# Variants of a minibinder against EXL6

The target is Protein EXORDIUM-like 6 (EXL6) from Arabidopsis thaliana.

Target sequence: REPPSQIPNGTLDLSLLWYGQFTPTQKERVHDFIESLNFDAKEGLDPKVSAWWKVVESYQERFEVKDIYRQKKSNRTVAPRIKVKVVRSYVDEKMKYGKELTMGNGEKLVETAIGNMSKVVPVVLLSAQVRAHGVGFCDGTCQHNALAKIKGQKEPRRYIMVSNPEVECPGECAWPFHTADKGPRGMTYQPASGEVGADALVIQLATGLADLATNPDLTKSLFKSETTPYNDDVKKNHESSSMYIVDPATKCTRVFGSGAFPGFTGRIRVDPITGGAFNSHGINHLKFLIPSIWDPKTKSCWTPM

Starting binder sequence: SPEELRLYQLREMIHFLELMIMYLEELVREAEELGDPELIKFAEEILEMLERLIKELEEALKKLGVDPEVEEAKEKLEELKKRIEELRKKLEELKE

The predicted pose of the binder on its target:
């Protein structure tokens, strides 16, 4: 009857596991993006990455969701901040389980990312040459929020696995930095970092973090859908237990600016000097292209512009 | 200065507009060659967004003071506006 608690107040501690080969730009970009979630200084340029994160935080004010379980309505008038920190970063360049990950090997990586830390969220980041099987990458999703059974723990642990398939399905998971695989051809943009694999990784990590933060127990769905919000030809599954669970960022997949529709990002900005596409600013005046998130107050996908 | 920052950010939007116009020009050419009604519909939806963006950029540039860089941005936007008008004409022809 009573819904489970949401994110613990105050802090979201991440343990990153880098599986495979990553460039220095990819590592820097992810760390800079995460730090930018916390950056709310007045002198920073608008729109800010942290303004996007505030929409995520606002879910702590209320729970109006359409699912089979009613959530408890919050009586908070101001949403608490969620500070995001990287508390561990582990690199497995040798790829202990090879380039073809089974679900079981993926869960072993989650165990490694957790280590002996009881209150971290493990995030497994996959390099471009890695395929993870059984999680739906390249078939409607580019990040995976799930539960893993951890040896020696009674309750399963929530984790994020992030694909960066810039080689295998870049039209799905590196768009808009690559032409789309399905639907009308969209404009292809240059990544603000200069590396498709870095900026695409940030897009998918942002989606995973927002979805985790708004549904941390994976026991509540804010939306249920027979298709993804992108509206491509994903086949409908009619079984109730196999309907797609659509979280607030996933609901706004491939929406980056106002006026977006399938194949078109919506309104964004392009740096006239570098050519990099972006819609937000982070620390050090860095420019990021981040996905939208559903805003329950306006009942639409919130876009930075 | 605040006015310099506003102009710089408007130029970021103008550059986005220019890239989208270049893309749309190729898309309309492809739609004409293939006679594909779905491609025509997609191009029209983008065009409508770009037409609204032009109006917003014109209004925003009017609020800036007199400055050679502001005038240069206005001239660029006028050039882009003409390309959009040509695309609108072409697209209406294709819908017949």
């Amino acid at each position: 009857r009573e819904p489970p608690s949401q994110i613990p107040n105050g802090t979201l501690d991440l343990s990153l596991l880098w599986y495979g080969q990553f460039t220095p730009t990819q590592k820097e970009r992810v760390h800079d993006f995460i730090e930018s979630l916390n950056f709310d200084a007045k002198e920073g340029l608008d729109p800010k990455v942290s303004a996007w994160w505030k929409v995520v935080e606002s879910y702590q004010e209320r729970f109006e969701v359409k699912d089979i379980y009613r959530q408890k309505k919050s009586n908070r008038t101001v949403a608490p901040r969620i500070k995001v920190k990287v508390v561990r970063s582990y690199v497995d360049e040798k790829m202990k389980y090879g380039k073809e990950l089974t679900m079981g090997n993926g869960e072993k990586l989650v165990e490694t990312a957790i280590g002996n830390m009881s209150k971290v969220v493990p995030v497994v980041l996959l390099s471009a040459q890695v395929r993870a099987h059984g999680v739906g990458f390249c078939d409607g999703t580019c990040q995976h929020n799930a539960l893993a059974k951890i040896k020696g723990q009674k309750e399963p642990r929530r984790y994020i696995m992030v694909s960066n398939p810039e080689v295998e399905c870049p039209g799905e998971c590196a768009w808009p930095f690559h032409t789309a695989d399905k639907g009308p051809r969209g404009m292809t943009y240059q990544p603000a970092s200069g590396e498709v694999g870095a900026d695409a990784l940030v897009i998918q990590l942002a989606t995973g973090l927002a979805d985790l933060a708004t549904n941390p127990d994976l026991t509540k769905s804010l939306f249920k859908s027979e298709t993804t919000p992108y509206n491509d030809d994903v086949k409908k599954n009619h079984e109730s237990s196999s309907m797609y669970i659509v979280d607030p960022a996933t609901k706004c997949t491939r929406v980056f600016g106002s006026g977006a529709f399938p194949g078109f990002t919506g309104r964004i900005r392009v740096d006239p000097i570098t050519g990099g596409a972006f819609n937000s600013h982070g620390i050090n005046h860095l420019k990021f292209l981040i996905p939208s998130i559903w805003d329950p107050k306006t009942k639409s996908c919130w876009t930075p512009m | 200065s605040p006015e310099e920052l506003r102009l710089y950010q408007l130029r970021e939007m103008i550059h986005f507009l220019e890239l989208m116009i270049m893309y749309l020009e190729e898309l309309v050419r492809e739609a004409e060659e293939l006679g594909d009604p779905e491609l025509i519909k997609f191009a029209e939806e983008i065009l409508e967004m770009l037409e609204r963006l032009i109006k917003e950029l014109e209004e925003a540039l009017k609020k800036l003071g007199v400055d050679p860089e502001v005038e240069e941005a206005k001239e660029k936007l006028e050039e882009l506006k003409k390309r959009i008008e040509e695309l609108r004409k072409k697209l209406e022809e294709l819908k017949e």

All structures and binding effects described here are computed predictions, and none has been measured in an experiment.

## 1. H15W and Y23N

Together, H15W and Y23N are likely to be highly detrimental to binding relative to the starting design, which serves as the first template.

Both positions lie on the binder's first helix. In the template, H15 rests against target V270 and P272, while Y23 lies over target G186 and M187 and hydrogen bonds to the backbone of target R185. Tryptophan needs more room than histidine, and asparagine lacks the reach and flat surface of tyrosine. Either could be responsible, but the variant cannot be placed reliably on the target, and the two effects cannot be separated. Neither replacement is kept.

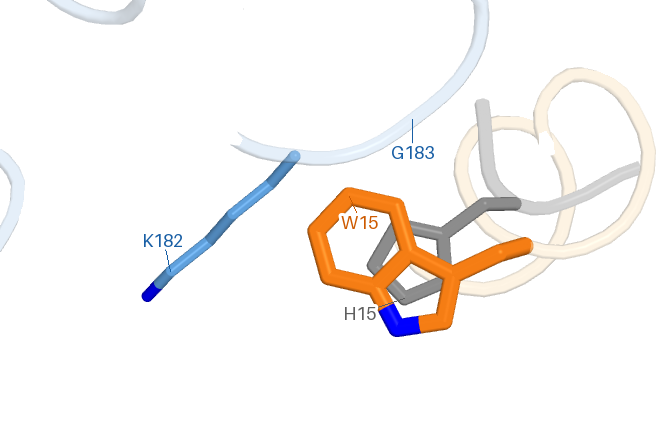
H15W near target K182 and G183, with the old binder laid onto the new pose (old side chain gray, new side chain orange, target residues blue). Each close-up shows one of several predicted models, with close polar atoms joined by dashes; the text goes by what most predictions agree on, which may be fewer bonds.

## 2. L53F

Carrying L53F, the design is probably a much weaker binder than the template.

Binder L53, on the second helix, only grazes target R267. With phenylalanine there, no dependable binding pose emerges. So light a contact does not explain so large a loss, although the rigid ring may crowd the interface or disturb the binder's own packing. The template keeps L53.

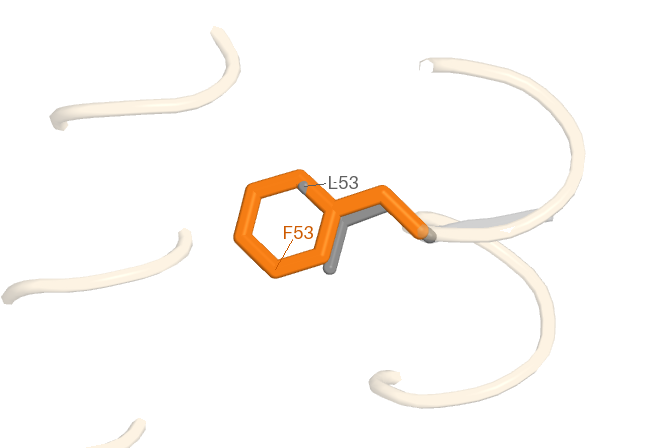
L53F with the old binder superimposed on the new pose and no target residue near enough to draw.

## 3. F16M

In the modelled complex, F16M is a strongly affinity-reducing change.

From the first helix, binder F16 reaches into a patch formed by target Y189, F264, R267, I268, R269 and V270. With methionine, the binder sits differently and this side chain touches only target R267. Methionine is also hydrophobic, but it is narrow and flexible, which suggests that a broad ring is better at spanning the patch and meeting its aromatic residues. F16 stays.

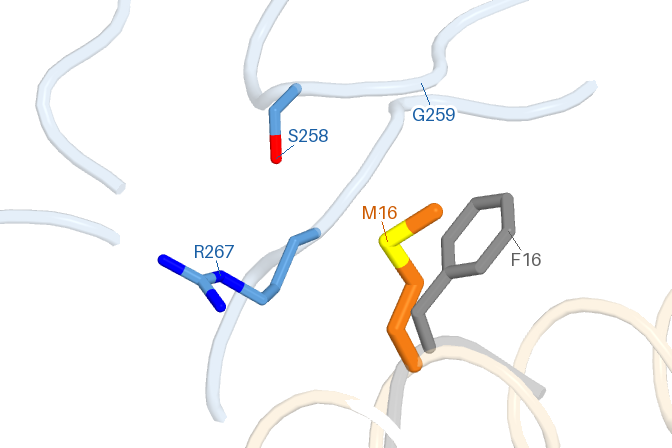
F16M beside target S258, G259 and R267, with the old binder overlaid on the new pose.

## 4. H15Y and E45R

Relative to the template, the combination of H15Y and E45R is predicted to be beneficial for binding.

Both binder positions keep their partners: residue 15 still lies against target V270 and P272, and residue 45, on the second helix, against target F261. Tyrosine offers a larger ring to the valine and proline, and arginine generally suits an aromatic neighbour better than glutamate does. Either could supply the gain, and the unchanged contacts do not say which. Both replacements enter the template.

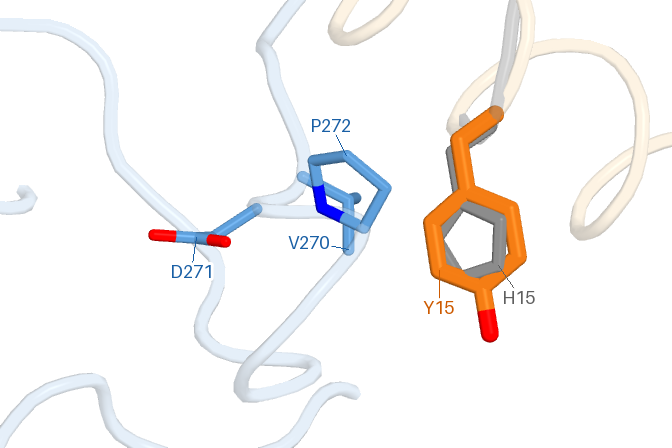
H15Y beside target V270, D271 and P272.

## 5. R45E and I46K

With R45E and I46K, the binder is expected to bind far more weakly than the template.

Binder R45 and I46 both lean on target F261, whereas the variant has no trustworthy placement from which to read contacts. R45E restores a glutamate that the starting design accommodates, so suspicion falls more on I46K, which puts a charge into a hydrophobic contact. This remains an inference, since I46K is not tested alone. The template is unchanged.

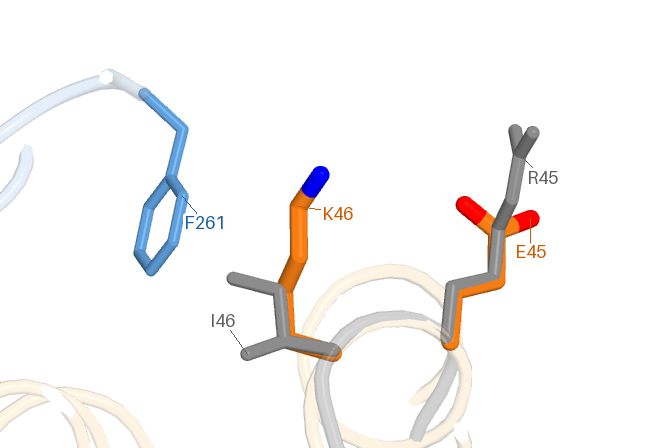
R45E and I46K near target F261, with the old binder laid onto the new pose.

## 6. M13A

For the binder in complex with EXL6, M13A is computed to reduce affinity sharply.

In the current template, M13 extends from the first helix to lie along target R267. Alanine makes no lasting contact with the target, and the binder shifts to another pose. A methyl group appears too short to reach the arginine, and losing that support may loosen the hold of the first helix. The replacement is dropped.

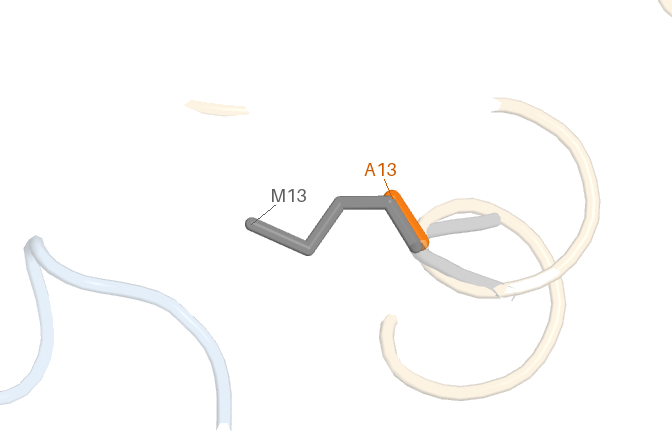
M13A with the old binder overlaid on the new pose and no target residue within drawing range.

## 7. F42E and R45E

F42E combined with R45E is likely to be very harmful to binding compared with the template.

Binder F42, on the second helix, nestles among target P184, R185, F261 and G263, and binder R45 also touches target F261. The variant settles into no convincing pose. Glutamate at 42 would trade a ring that bridges target loops for a charge that is costly to shield from water. That is a plausible cause, but the reversal at 45 may contribute. Neither replacement is carried forward.

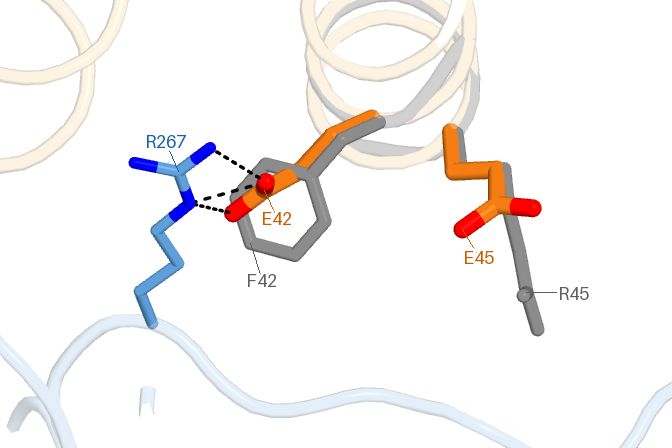
F42E and R45E with target R267, the old binder superimposed on the new pose.

## 8. M13D

Carrying M13D, the design is predicted to be a stronger binder than the template.

Where methionine simply rests on target R267, binder D13 forms salt bridges with target R267 and R269 and also lies against the latter. Binder L53 gains contact with target R267 as well. There are apparent costs: binder E12 loses its salt bridge to target R269 and comes near the like-charged target D271, and binder M49 leaves target G259.

Pairing a carboxylate with both arginines seems to outweigh these. Taken with step 6, this suggests that position 13 needs to engage the arginines, and that charge does so better than nonpolar contact. D13 joins the template.

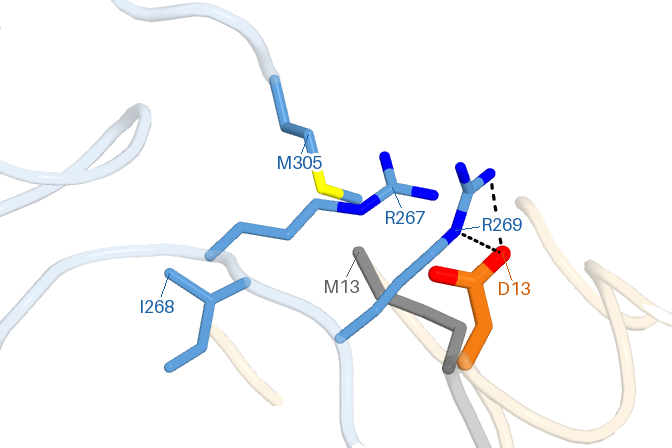
M13D among target R267, I268, R269 and M305.

## 9. M49W

In the modelled complex, M49W is essentially an affinity-neutral change.

On the second helix, binder M49 touches target F264, and tryptophan reaches target R267 as well. Binder Y23 gains a hydrogen bond to the backbone of target R185, and binder F42 picks up contact with the same residue. However, binder F16 loses touch with target R267, so the gains and the loss may cancel. The template retains M49.

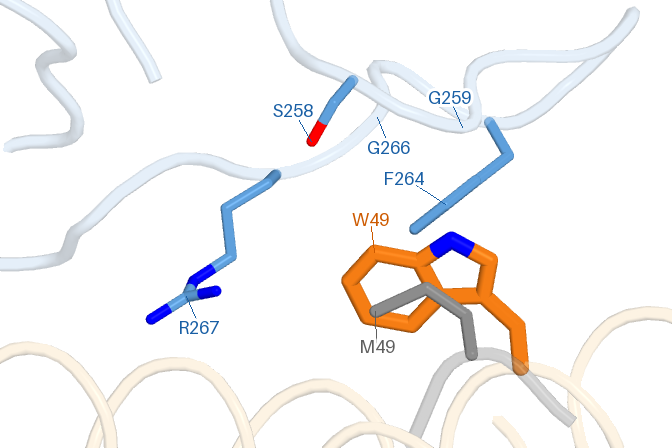
M49W beside target S258, G259, F264, G266 and R267.

## 10. Q9E

Relative to the template, Q9E is predicted to be severely detrimental to binding.

Binder Q9, on the first helix, hydrogen bonds to the backbone of target D46 and lies against target R269. No reliable pose is found with E9. Glutamate has nearly the same shape as glutamine, but its charged side chain cannot donate a hydrogen bond, and it would sit near the acidic target D46. Those drawbacks may outweigh any attraction to the arginine. Q9 stays.

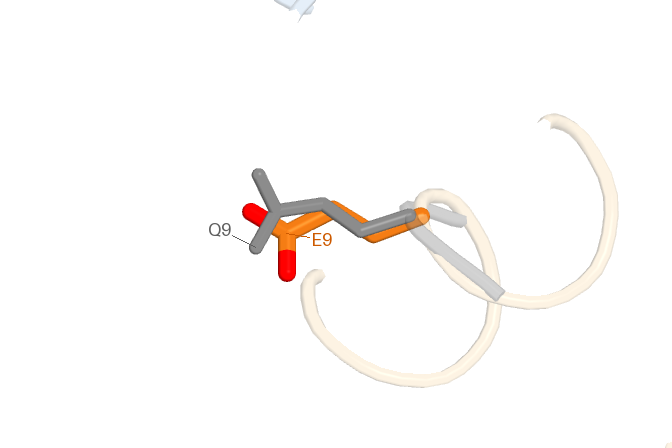
Q9E with the old binder laid onto the new pose and no target residue close enough to show.

## 11. F16V

With F16V, the design is probably a weaker binder than the template.

Valine keeps the contacts with target I268, R269 and V270 but falls short of target Y189, F264 and R267. Elsewhere, binder Q9, I46 and M49 gain contacts with target L45, F264 and G259 respectively, while binder L53 parts from target R267. As with methionine in step 3, hydrophobic character alone seems insufficient without a ring to cover the whole patch. The template keeps F16.

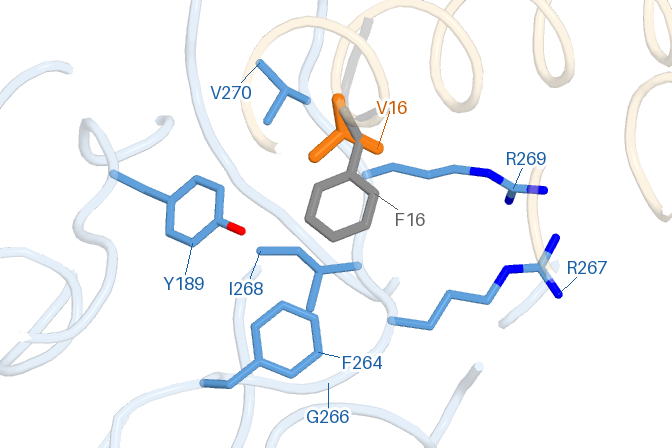
F16V surrounded by target Y189, F264 and G266 through V270.

## 12. M49F

For the binder in complex with EXL6, M49F is computed to be a slightly affinity-enhancing change.

Phenylalanine preserves methionine's contact with target F264 and adds one with target R267. An aromatic ring suits both a neighbouring ring and the flat end of an arginine. Tryptophan reaches the same partners in step 9, but there binder F16 loses its contact with target R267. The smaller ring may fit without that trade-off. F49 is taken into the template.

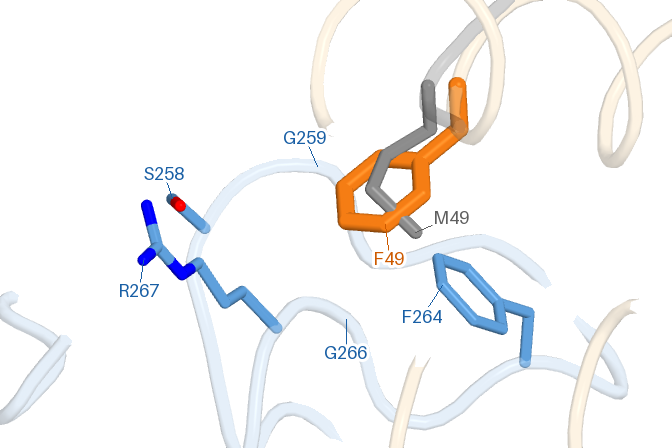
M49F beside target S258, G259, F264, G266 and R267.

## 13. E30Q

E30Q is likely to be about neutral for binding relative to the template.

Binder E30, late in the first helix, forms a salt bridge with target R185, whereas glutamine has no persistent partner. The hydrogen bond from binder Y23 moves from the backbone of target G186 to that of R185. Binder L39 and I46 gain contacts with target P184 and F264 respectively, and binder F42 loses one with target G186. The salt bridge may be worth little, or these adjustments may offset its loss. The template keeps E30.

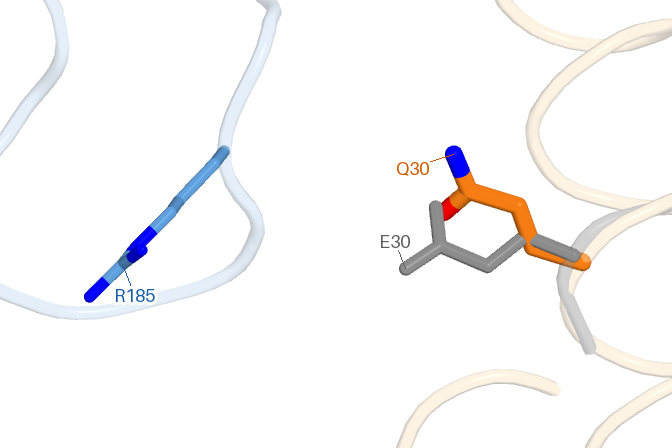
E30Q next to target R185.

## 14. E26Q

Carrying E26Q, the design is expected to bind about as well as the template.

Neither glutamate nor glutamine at this first-helix position stays in contact with the target. The variant loses the salt bridge between binder E30 and target R185, along with the contacts of binder Y23 (a hydrogen bond) and F42 (packing) with target G186. In agreement with step 13, these particular interactions appear to count for little. The replacement is not kept.

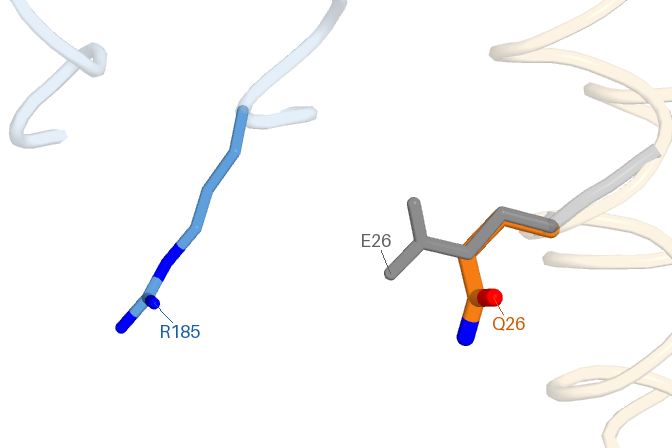
E26Q shown with target R185.

## The resulting design

The best design overall is the template from step 12, carrying M13D, H15Y, E45R and M49F. It is predicted to bind far better than the starting design, and its interface is modelled with confidence.

Final binder sequence: SPEELRLYQLREDIYFLELMIMYLEELVREAEELGDPELIKFAERILEFLERLIKELEEALKKLGVDPEVEEAKEKLEELKKRIEELRKKLEELKE

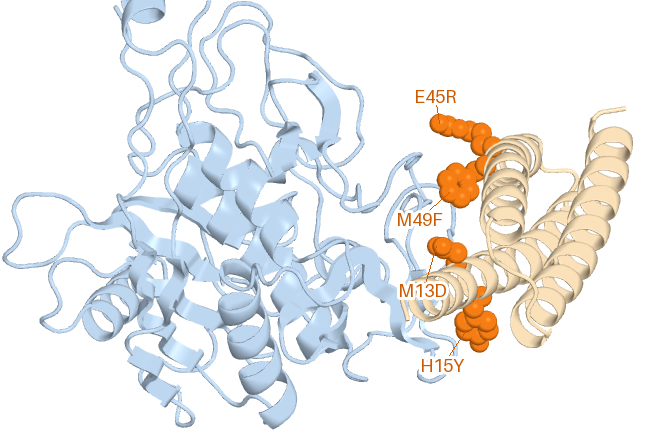
The whole final complex, with the target pale blue, the binder pale orange and the side chains that differ from the start as orange spheres.

## What EXL6 wants from a binder

The predictions favor a hydrophobic centre built around target F264 and the stretch from R267 to V270. Phenylalanine is the best residue tried at binder position 16, and it has a slight edge over methionine at 49, where tryptophan brings no net gain. Beside this centre, they favor aspartate at binder position 13 to pair with target R267 and R269, and glutamine at 9 to hydrogen bond to the backbone of target D46.

On the flanks, the preferred binder has Y15 against target V270 and P272, Y23 against target G186 and M187, and F42, R45 and I46 around target F261. These preferences come from paired replacements, so their individual weights are uncertain. The negative charges at binder positions 26 and 30 each seem dispensable.

The predictions argue against giving up the ring at binder position 16, trimming 13 to alanine, enlarging L53 to phenylalanine or making 9 acidic. Less certainly, they also disfavor a charge at 42 or 46, and tryptophan at 15 combined with asparagine at 23.